Our target is macrophage migration inhibitory factor from lamprey, a relative of the mammalian inflammatory cytokine. The site we are looking at spans two helices and the loops beside them.

Here is the target sequence: MPTFVIHTNVSADRVSASVHDEVTALVAKALGKPVQYVAVHVVPGQLMSFGGTKEPCALAHLSSIGKISPAENKKYSALLSEAMNTHLGIPKDRMYIAFHNQDPANVGWNGSTFA

The binder is an antibody Fv, which starts as: VH: QVQLQQSGAELMKPGASVKISCKATGYTYTFPANEWVKQRPGHGLEWIGEIWPSVGVTNYNEKFKGKATFTADTSSNTAYMQLSSLTSEDSAVYYCARLYFSAKKSETYWGQGTSVTVSS VL: DIKMTQSPSSMYASLGERVTITCKASQDISFFVSWFQQKPGKSPKTLIYRGNNLYDGVPSRFSGSGSGQDYSLTISSLEYEDMGIYYCLQDIMFRSTFGSGTKLEIK

Structure prediction before any mutation:
């Protein structure tokens, strides 16, 4: 069920063609989850600011059933912020990533939950 | 066109330290980890650990914590592994590799190997 | 760390024979397995990634299969050039483990 969602003011034509594939692989490997359950959503061209300015920036969320902890999140932050800098050109200090540990009962898929 | 070039063979004494380099040339992704692999004569491949050069994240096989230390110089696109307190059990060929496995494709590159021989 | 139990450790097979090598992980590794071939004195060569994806330039007689903890590499019709040592590798959660290797020799 891992999901990664990123909203950015970077325009769609500047988004790397490989970003979804590479972020999917990174998230799946890092969390030890099947690639077929990973969802990646890049939302470009948004009206956004960071620190009161409109230079390239982003707001992101990584959600998972388990594998979310303080020590692991530090590694995810490093790797995901580098990937976003590489693929979207977003400075690492102009983005936030929120990490969400989900209860299996609170995630629906295929007409049921993961409980 | 992508190549991983490792430093040359090393003949070392017990208790010494050695530093092996792995330079990437040609087009490379800065994102993939640089992997380090040990192979003793007549033995299989053993994962030592990895470094993600652009962010400095390191991950070690527990067996090699305290033995191996990884660094990288992104300006020269070179990764390093230092082996400390060498013993005869450290005599092996050491490979570096960049192994990128995405959901739909992969790109893999291996260095030529660096022979380390520890003798008195 | 995740243990990878690879079997057999060695085998002899005839040209044209179907060959299967297996790896069992100590936990679910969700298709994060790759397969490598190593020739004497050479660096390993990638055959299969993500459990069942054929690496570019690898002959179609090679295939990967499996799920969960159990994975296999199959050579549908053995050729002389397939002699060597085969390794599986799991690479989840920033920790990688090779199988112990399978030496494949042709009669």
């Amino acid at each position: 069920m891992p999901t990664f969602v990123i909203h950015t003011n970077v325009s769609a034509d500047r988004v790397s063609a490989s970003v979804h594939d590479e972020v999917t692989a990174l998230v799946a490997k890092a969390l030890g989850k099947p690639v077929q359950y990973v969802a990646v959503h890049v939302v470009p061209g948004q009206l956004m600011s960071f620190g009161g300015t409109k230079e390239p920036c982003a707001l992101a969320h990584l959600s998972s059933i388990g594998k979310i902890s303080p020590a692991e999140n530090k590694k995810y932050s490093a790797l995901l912020s580098e990937a976003m800098n590489t693929h979207l050109g977003i400075p690492k200090d102009r983005m936030y990533i929120a990490f969400h540990n989900q209860d299996p009962a609170n995630v629906g898929w295929n007409g049921s939950t993961f409980a | 066109q992508v190549q991983l070039q490792q430093s040359g063979a090393e003949l070392m004494k017990p208790g010494a330290s050695v530093k092996i380099s792995c330079k990437a040339t040609g087009y490379t992704y800065t994102f993939p980890a640089n992997e380090w692999v040990k192979q003793r004569p007549g033995h299989g491949l053993e994962w030592i650990g990895e470094i993600w050069p652009s962010v400095g994240v390191t991950n070690y096989n527990e067996k090699f914590k305290g033995k191996a230390t990884f660094t990288a110089d992104t300006s020269s696109n070179t990764a390093y592994m230092q082996l400390s307190s060498l013993t005869s059990e450290d005599s092996a060929v050491y490979y570096c590799a960049r192994l990128y496995f995405s959901a739909k494709k992969s790109e893999t590159y291996w260095g030529q190997g660096t022979s380390v021989t520890v003798s008195s | 760390d995740i243990k990878m139990t690879q079997s057999p450790s060695s085998m002899y097979a005839s040209l044209g024979e179907r060959v299967t090598i297996t790896c069992k992980a100590s936990q679910d590794i969700s298709f994060f397995v790759s397969w490598f071939q190593q020739k004497p004195g050479k660096s390993p060569k990638t055959l299969i990634y993500r459990g069942n994806n054929l690496y570019d330039g690898v002959p179609s007689r090679f295939s990967g299969s499996g799920s969960g903890q159990d994975y296999s590499l199959t050579i549908s019709s053995l050729e002389y050039e397939d002699m060597g040592i085969y390794y599986c590798l799991q690479d989840i959660m920033f920790r990688s483990t090779f199988g112990s290797g399978t030496k494949l020799e042709i009669k």

Numbering runs sequentially along each chain and follows no antibody convention. Every structure and outcome here is a computed prediction, with nothing measured.

At the outset, VH reaches the target's Asp21 and Glu22 with its third loop and the helix around Leu79 with its second. VL covers the target from Ala28 to Val35. We compare each variant with the best design so far, which we call the reference.

We begin with VH phenylalanine 101 to histidine. The phenylalanine only grazes the target's Ala25. The edit is predicted to be harmless but brings no gain, so the reference stands. Histidine finds no lasting contact, and there was probably little to lose.

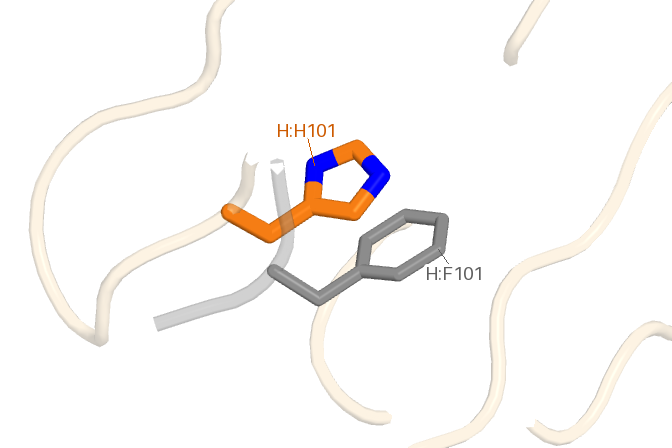
VH phenylalanine 101 to histidine, with the old side chain gray and the new one orange; target residues, blue in these close-ups, are too distant to appear here. These views use one predicted model apiece and draw its polar contacts as dashes; the text counts only contacts that most of the models share.

Next comes VH threonine 30 to alanine, where the threonine brushes the target's Glu82. The modelled interaction is essentially unchanged, and we keep threonine. Alanine makes no steady contact, which suggests a peripheral position.

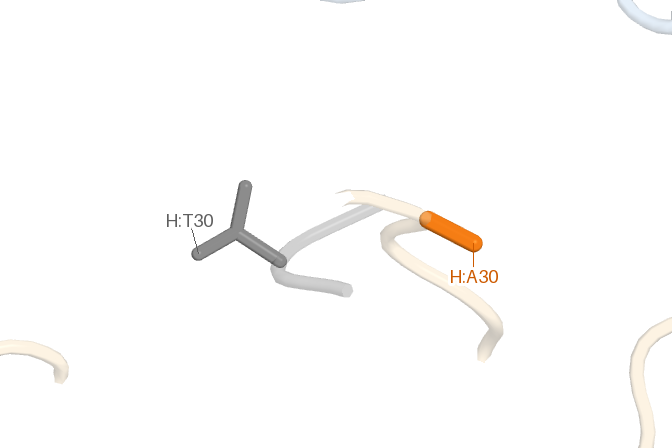
VH threonine 30 to alanine, with the old binder laid onto the new pose and no target residue near enough to draw.

Now take VH asparagine 59 to phenylalanine. The asparagine hydrogen-bonds to the target's Lys75. The modelled interaction gets much weaker, and the antibody can no longer be placed reliably. A likely reason is that the bulky ring cannot replace the amide as a hydrogen-bond partner for lysine.

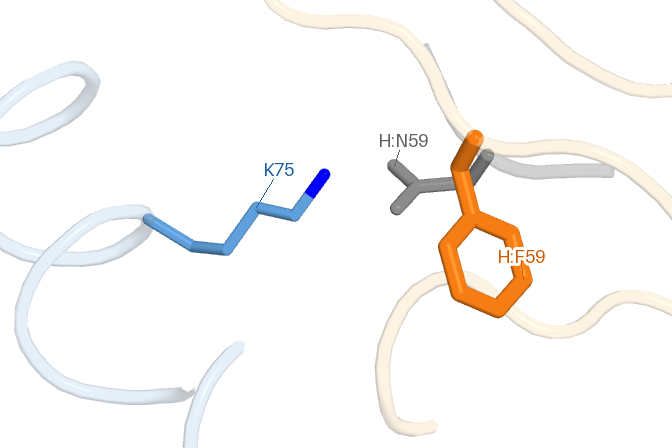
VH asparagine 59 to phenylalanine, beside the target's Lys75.

What about VL methionine 93 to glycine? The methionine rests against the target's Lys67, while its backbone bonds to the backbone of Lys29. This edit is predicted to be very helpful, and the variant becomes the reference. Glycine keeps that bond and adds another from its backbone to Lys29. Nearby, the backbone of VL Asp91 also bonds to this lysine, and VL Phe32 gains contact with the target's Gly32 and Lys33. Glycine's small size and flexibility may let the loop settle around the lysine.

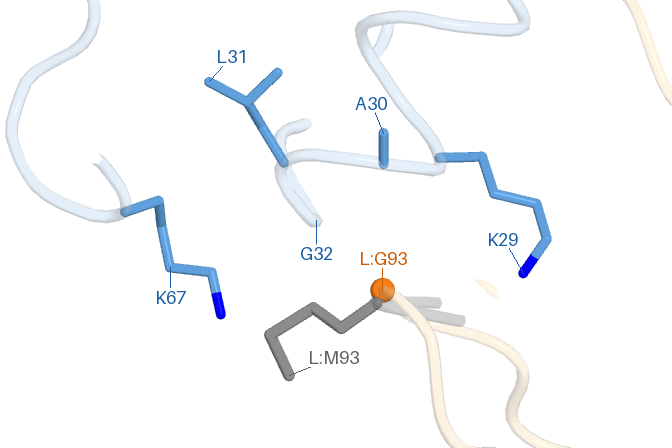
VL methionine 93 to glycine, with the target's Lys29 through Gly32 and Lys67.

We turn to VH tyrosine 29 to lysine. The tyrosine lies just within reach of the target's Glu22. Here the modelled interaction gets weaker. Lysine likewise only skims Glu22, and although VH Phe31 picks up the target's His87, VH Ser102 and Lys104 lose hydrogen bonds to Asp21. Perhaps the tyrosine helps support the neighbouring loop.

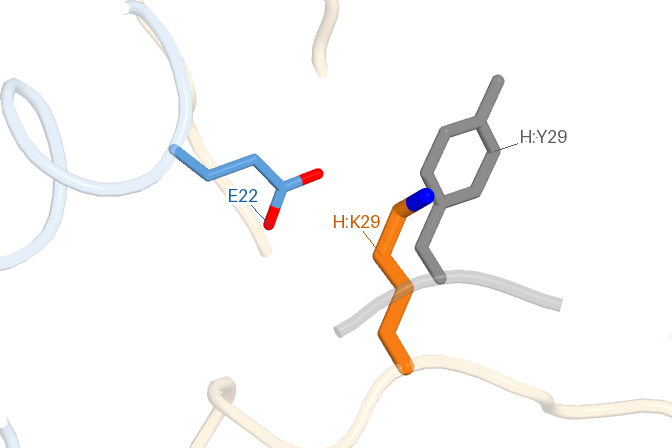
VH tyrosine 29 to lysine, near the target's Glu22.

Consider VH valine 55 to threonine. The valine sits against the target's Ala78 and Glu82. The prediction is that this is very harmful. Threonine keeps both contacts and also touches Leu79, so the contacts alone do not explain it. The two side chains have similar shapes, and one possibility is that burying a hydroxyl without a partner is costly.

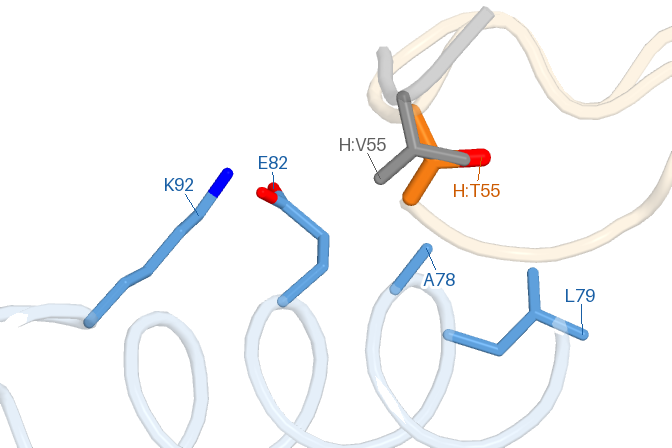
VH valine 55 to threonine, among the target's Ala78, Leu79, Glu82 and Lys92.

The next edit is VL phenylalanine 32 to tryptophan. The phenylalanine lies across the target's Ala28, Lys29, Gly32 and Lys33. The modelled interaction weakens, so the reference stays. Tryptophan holds Ala28 and Lys29, reaches Val35 and hydrogen-bonds to the Lys33 backbone, but gives up the packing against Gly32 and Lys33. In this setting, that exchange apparently does not pay.

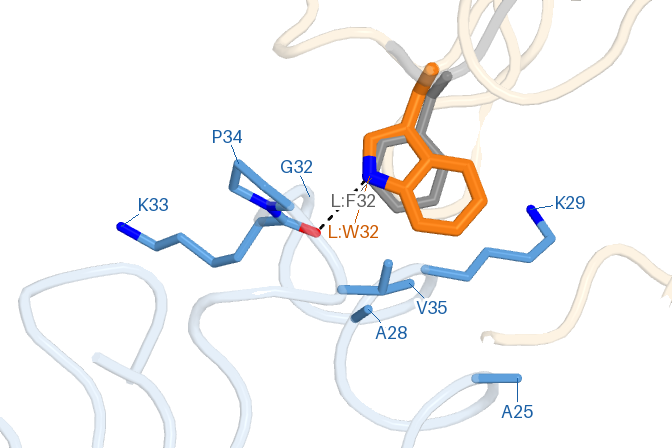
VL phenylalanine 32 to tryptophan, with target residues including Ala28, Lys29, Lys33 and Val35.

Now four edits arrive together: VH threonine 58 to serine, VH alanine 103 to phenylalanine, VL phenylalanine 32 to leucine and VL aspartate 91 to asparagine. In the reference, the threonine grazes the target's Lys75 and the phenylalanine covers the patch around Lys29. The alanine and aspartate bond through their backbones to the target's Asp21 and Lys29, respectively. The combination is predicted to be very harmful. No dependable pose emerges. Crowding near Asp21 or loss of aromatic packing could be responsible, but we cannot single out an edit.

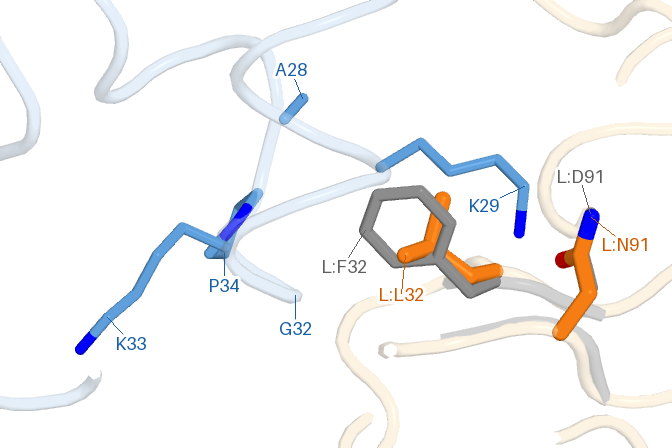
VL phenylalanine 32 to leucine and aspartate 91 to asparagine, laid onto the earlier pose beside the target's Ala28, Lys29 and Gly32 through Pro34.

Another variant combines VH tryptophan 52 to tyrosine, VH valine 55 to alanine, VL serine 30 to alanine and VL phenylalanine 32 to tryptophan. On the target, the old tryptophan touches Leu26 and Leu79, the valine Ala78 and Glu82, the serine Pro34, and the phenylalanine the Lys29 patch. The modelled interaction gets stronger, and all four edits enter the reference.

VH Tyr52 retains the target's Leu79, while VH Ala55 meets Ala78, Leu79 and Glu82. VL Ala30 touches Lys33 and Pro34, and VL Trp32 repeats the contacts we saw earlier. Elsewhere, VH Val57 gains the target's Leu79 and VL Arg50 gains Val35. Smaller side chains may let the second VH loop sit closer. Notice that VL Trp32 was unfavorable alone, so its companions may either accommodate it or outweigh its cost.

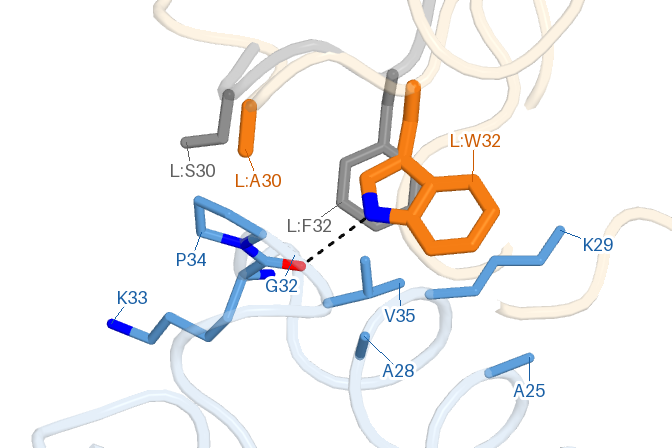
VL phenylalanine 32 to tryptophan and serine 30 to alanine, with target residues including Ala28, Lys29 and Lys33 through Val35.

We move to VL asparagine 53 to lysine, at a position with no regular target contact. The predicted effect is neutral, and asparagine stays. Lysine finds no partner either, presumably because it lies outside the interface.

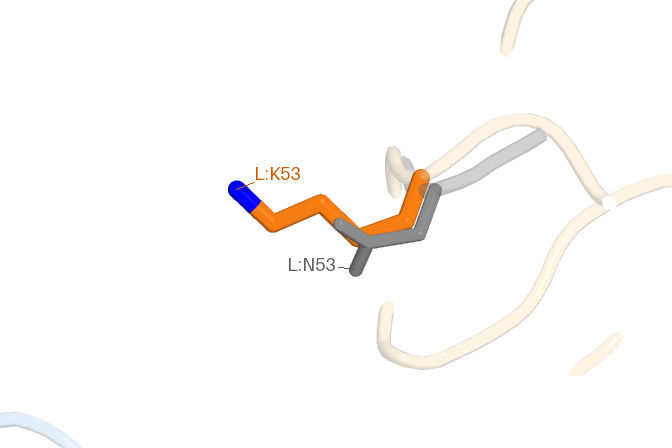
VL asparagine 53 to lysine, with no target residue close enough to show.

Then we have VH phenylalanine 31 to serine. The ring leans on the target's Ala83. This edit is predicted to be harmful. Serine makes no persistent contact, so the cost plausibly comes from lost hydrophobic packing.

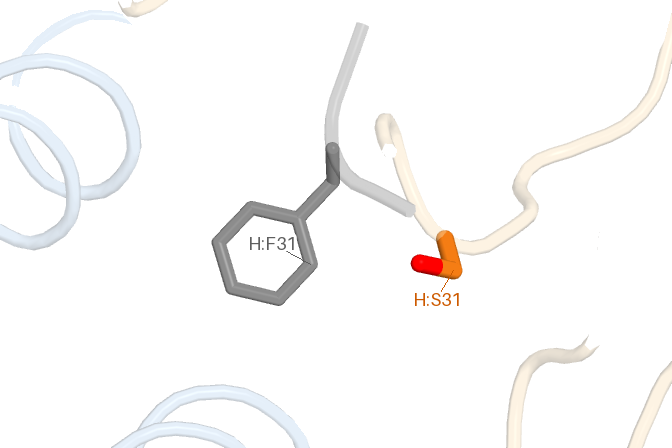
VH phenylalanine 31 to serine, with the old binder laid onto the new pose and no target residue in drawing range.

Here is another group: VH threonine 30 to valine, VH valine 57 to alanine, VL isoleucine 92 to valine and VL glycine 93 to phenylalanine. On the target, the threonine brushes Glu82 and Thr86, the valine contacts Lys75 and Leu79, the isoleucine meets Gly32, and the glycine bonds to Lys29. Together, the edits weaken the modelled interaction, and none is kept.

VH Val30 and Ala57 merely graze the target's Glu22 and Ala78, respectively, and VH Ala55 loses Leu79. VL Val92 still meets Gly32. VL Phe93 keeps the bond between backbones and touches the target's Leu31, Gly32 and Lys67, but the extra Lys29 bonds that came with glycine disappear. There are gains, including a salt bridge from VL Asp91 to Lys29 and a hydrogen bond from VH Ser54 to Glu82. The losses seem to outweigh them, though we cannot apportion the blame.

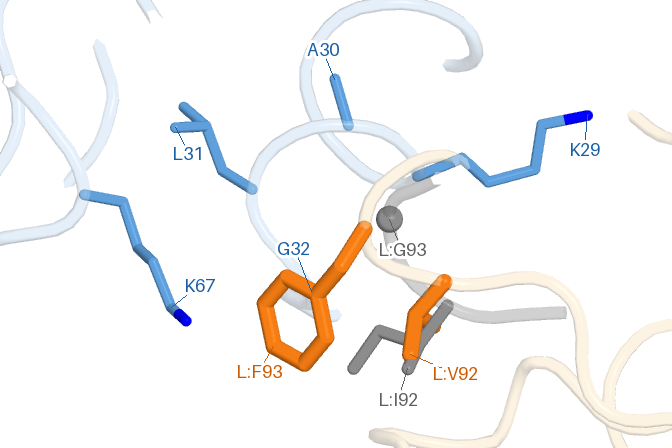
VL glycine 93 to phenylalanine and isoleucine 92 to valine, with the target's Lys29 through Gly32 and Lys67.

Now consider VL aspartate 91 to tyrosine. The aspartate lies against the target's Lys29 and bonds to it through the backbone. The edit is predicted to be helpful, and we carry it forward. Tyrosine preserves both contacts. Meanwhile, VH Tyr100 gains a hydrogen bond to the target's Glu22 and VH Phe101 settles onto Ala25 and Lys29, although VH Phe31 loses Ala83 and VH Ser102 loses its bond to Asp21. The negative charge appears dispensable, and the ring may help organize the adjacent VH loop.

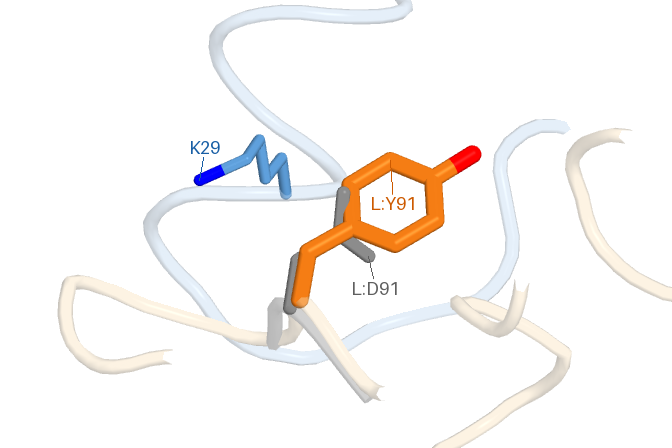
VL aspartate 91 to tyrosine, beside the target's Lys29.

Next is VH threonine 58 to glutamate, where the threonine lightly touches the target's Lys75. The modelled interaction holds about level, and the reference is unchanged. Glutamate also only skims the lysine, probably too loosely for the opposite charges to matter.

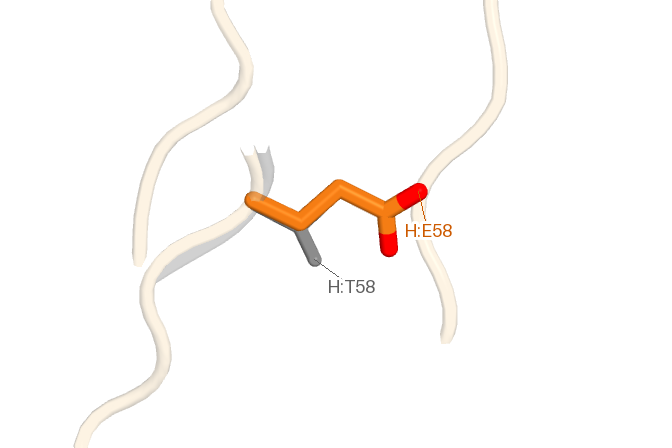
VH threonine 58 to glutamate, with no target residue near enough to appear.

And VH alanine 55 to arginine? The alanine nestles against the target's Leu79 and Glu82. The modelled interaction gets far weaker. There is no trustworthy pose to inspect, but a long, charged side chain probably cannot fit here, even with Glu82 nearby. Along with the threonine result, this points to a small, nonpolar position.

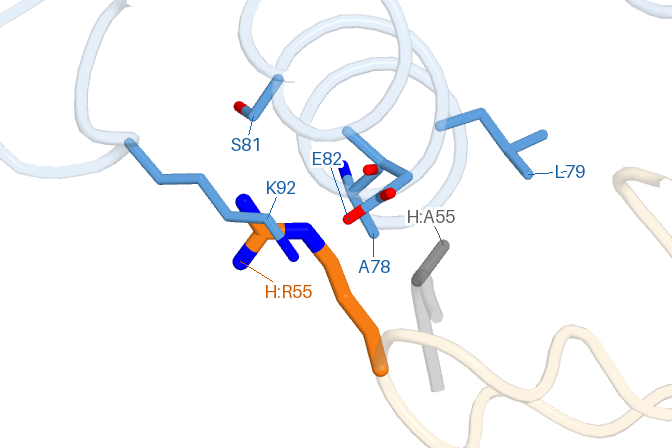
VH alanine 55 to arginine, laid onto the earlier pose among the target's Ala78, Leu79, Ser81, Glu82 and Lys92.

The best design overall is therefore the one with VH Tyr52 and Ala55 and VL Ala30, Trp32, Tyr91 and Gly93. Its interface is confidently predicted, and its modelled interaction is much stronger than at the start.

Its sequence is: VH: QVQLQQSGAELMKPGASVKISCKATGYTYTFPANEWVKQRPGHGLEWIGEIYPSAGVTNYNEKFKGKATFTADTSSNTAYMQLSSLTSEDSAVYYCARLYFSAKKSETYWGQGTSVTVSS VL: DIKMTQSPSSMYASLGERVTITCKASQDIAFWVSWFQQKPGKSPKTLIYRGNNLYDGVPSRFSGSGSGQDYSLTISSLEYEDMGIYYCLQYIGFRSTFGSGTKLEIK

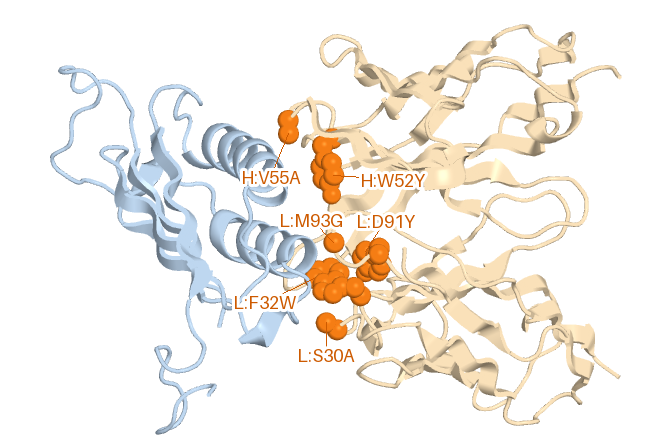
The whole final complex, with the target pale blue, the binder pale orange and the side chains that differ from the start as orange spheres.

So what does this target want? Around its Lys29, the predictions favor backbone hydrogen bonds and aromatic packing, with glycine at VL 93, tyrosine at VL 91, and VL Trp32 and VH Phe101 alongside. That tryptophan has support only in combination with other edits. Around the target's Leu79, they favor a hydrophobic cover from VH Tyr52, VH Val57 and VL Phe94, with a small nonpolar residue at VH 55. Polar contacts complete the interface: VH Asn59 to the target's Lys75, VH Tyr100 to Glu22, and VH Lys104 and the VH Ala103 backbone to Asp21.

The predictions argue against polar or long side chains at VH 55, a bulky hydrophobic ring at VH 59, and removing the aromatics at VH 29 and 31. Adding charges at the margins, as at VL 53 and VH 58, brings no expected gain.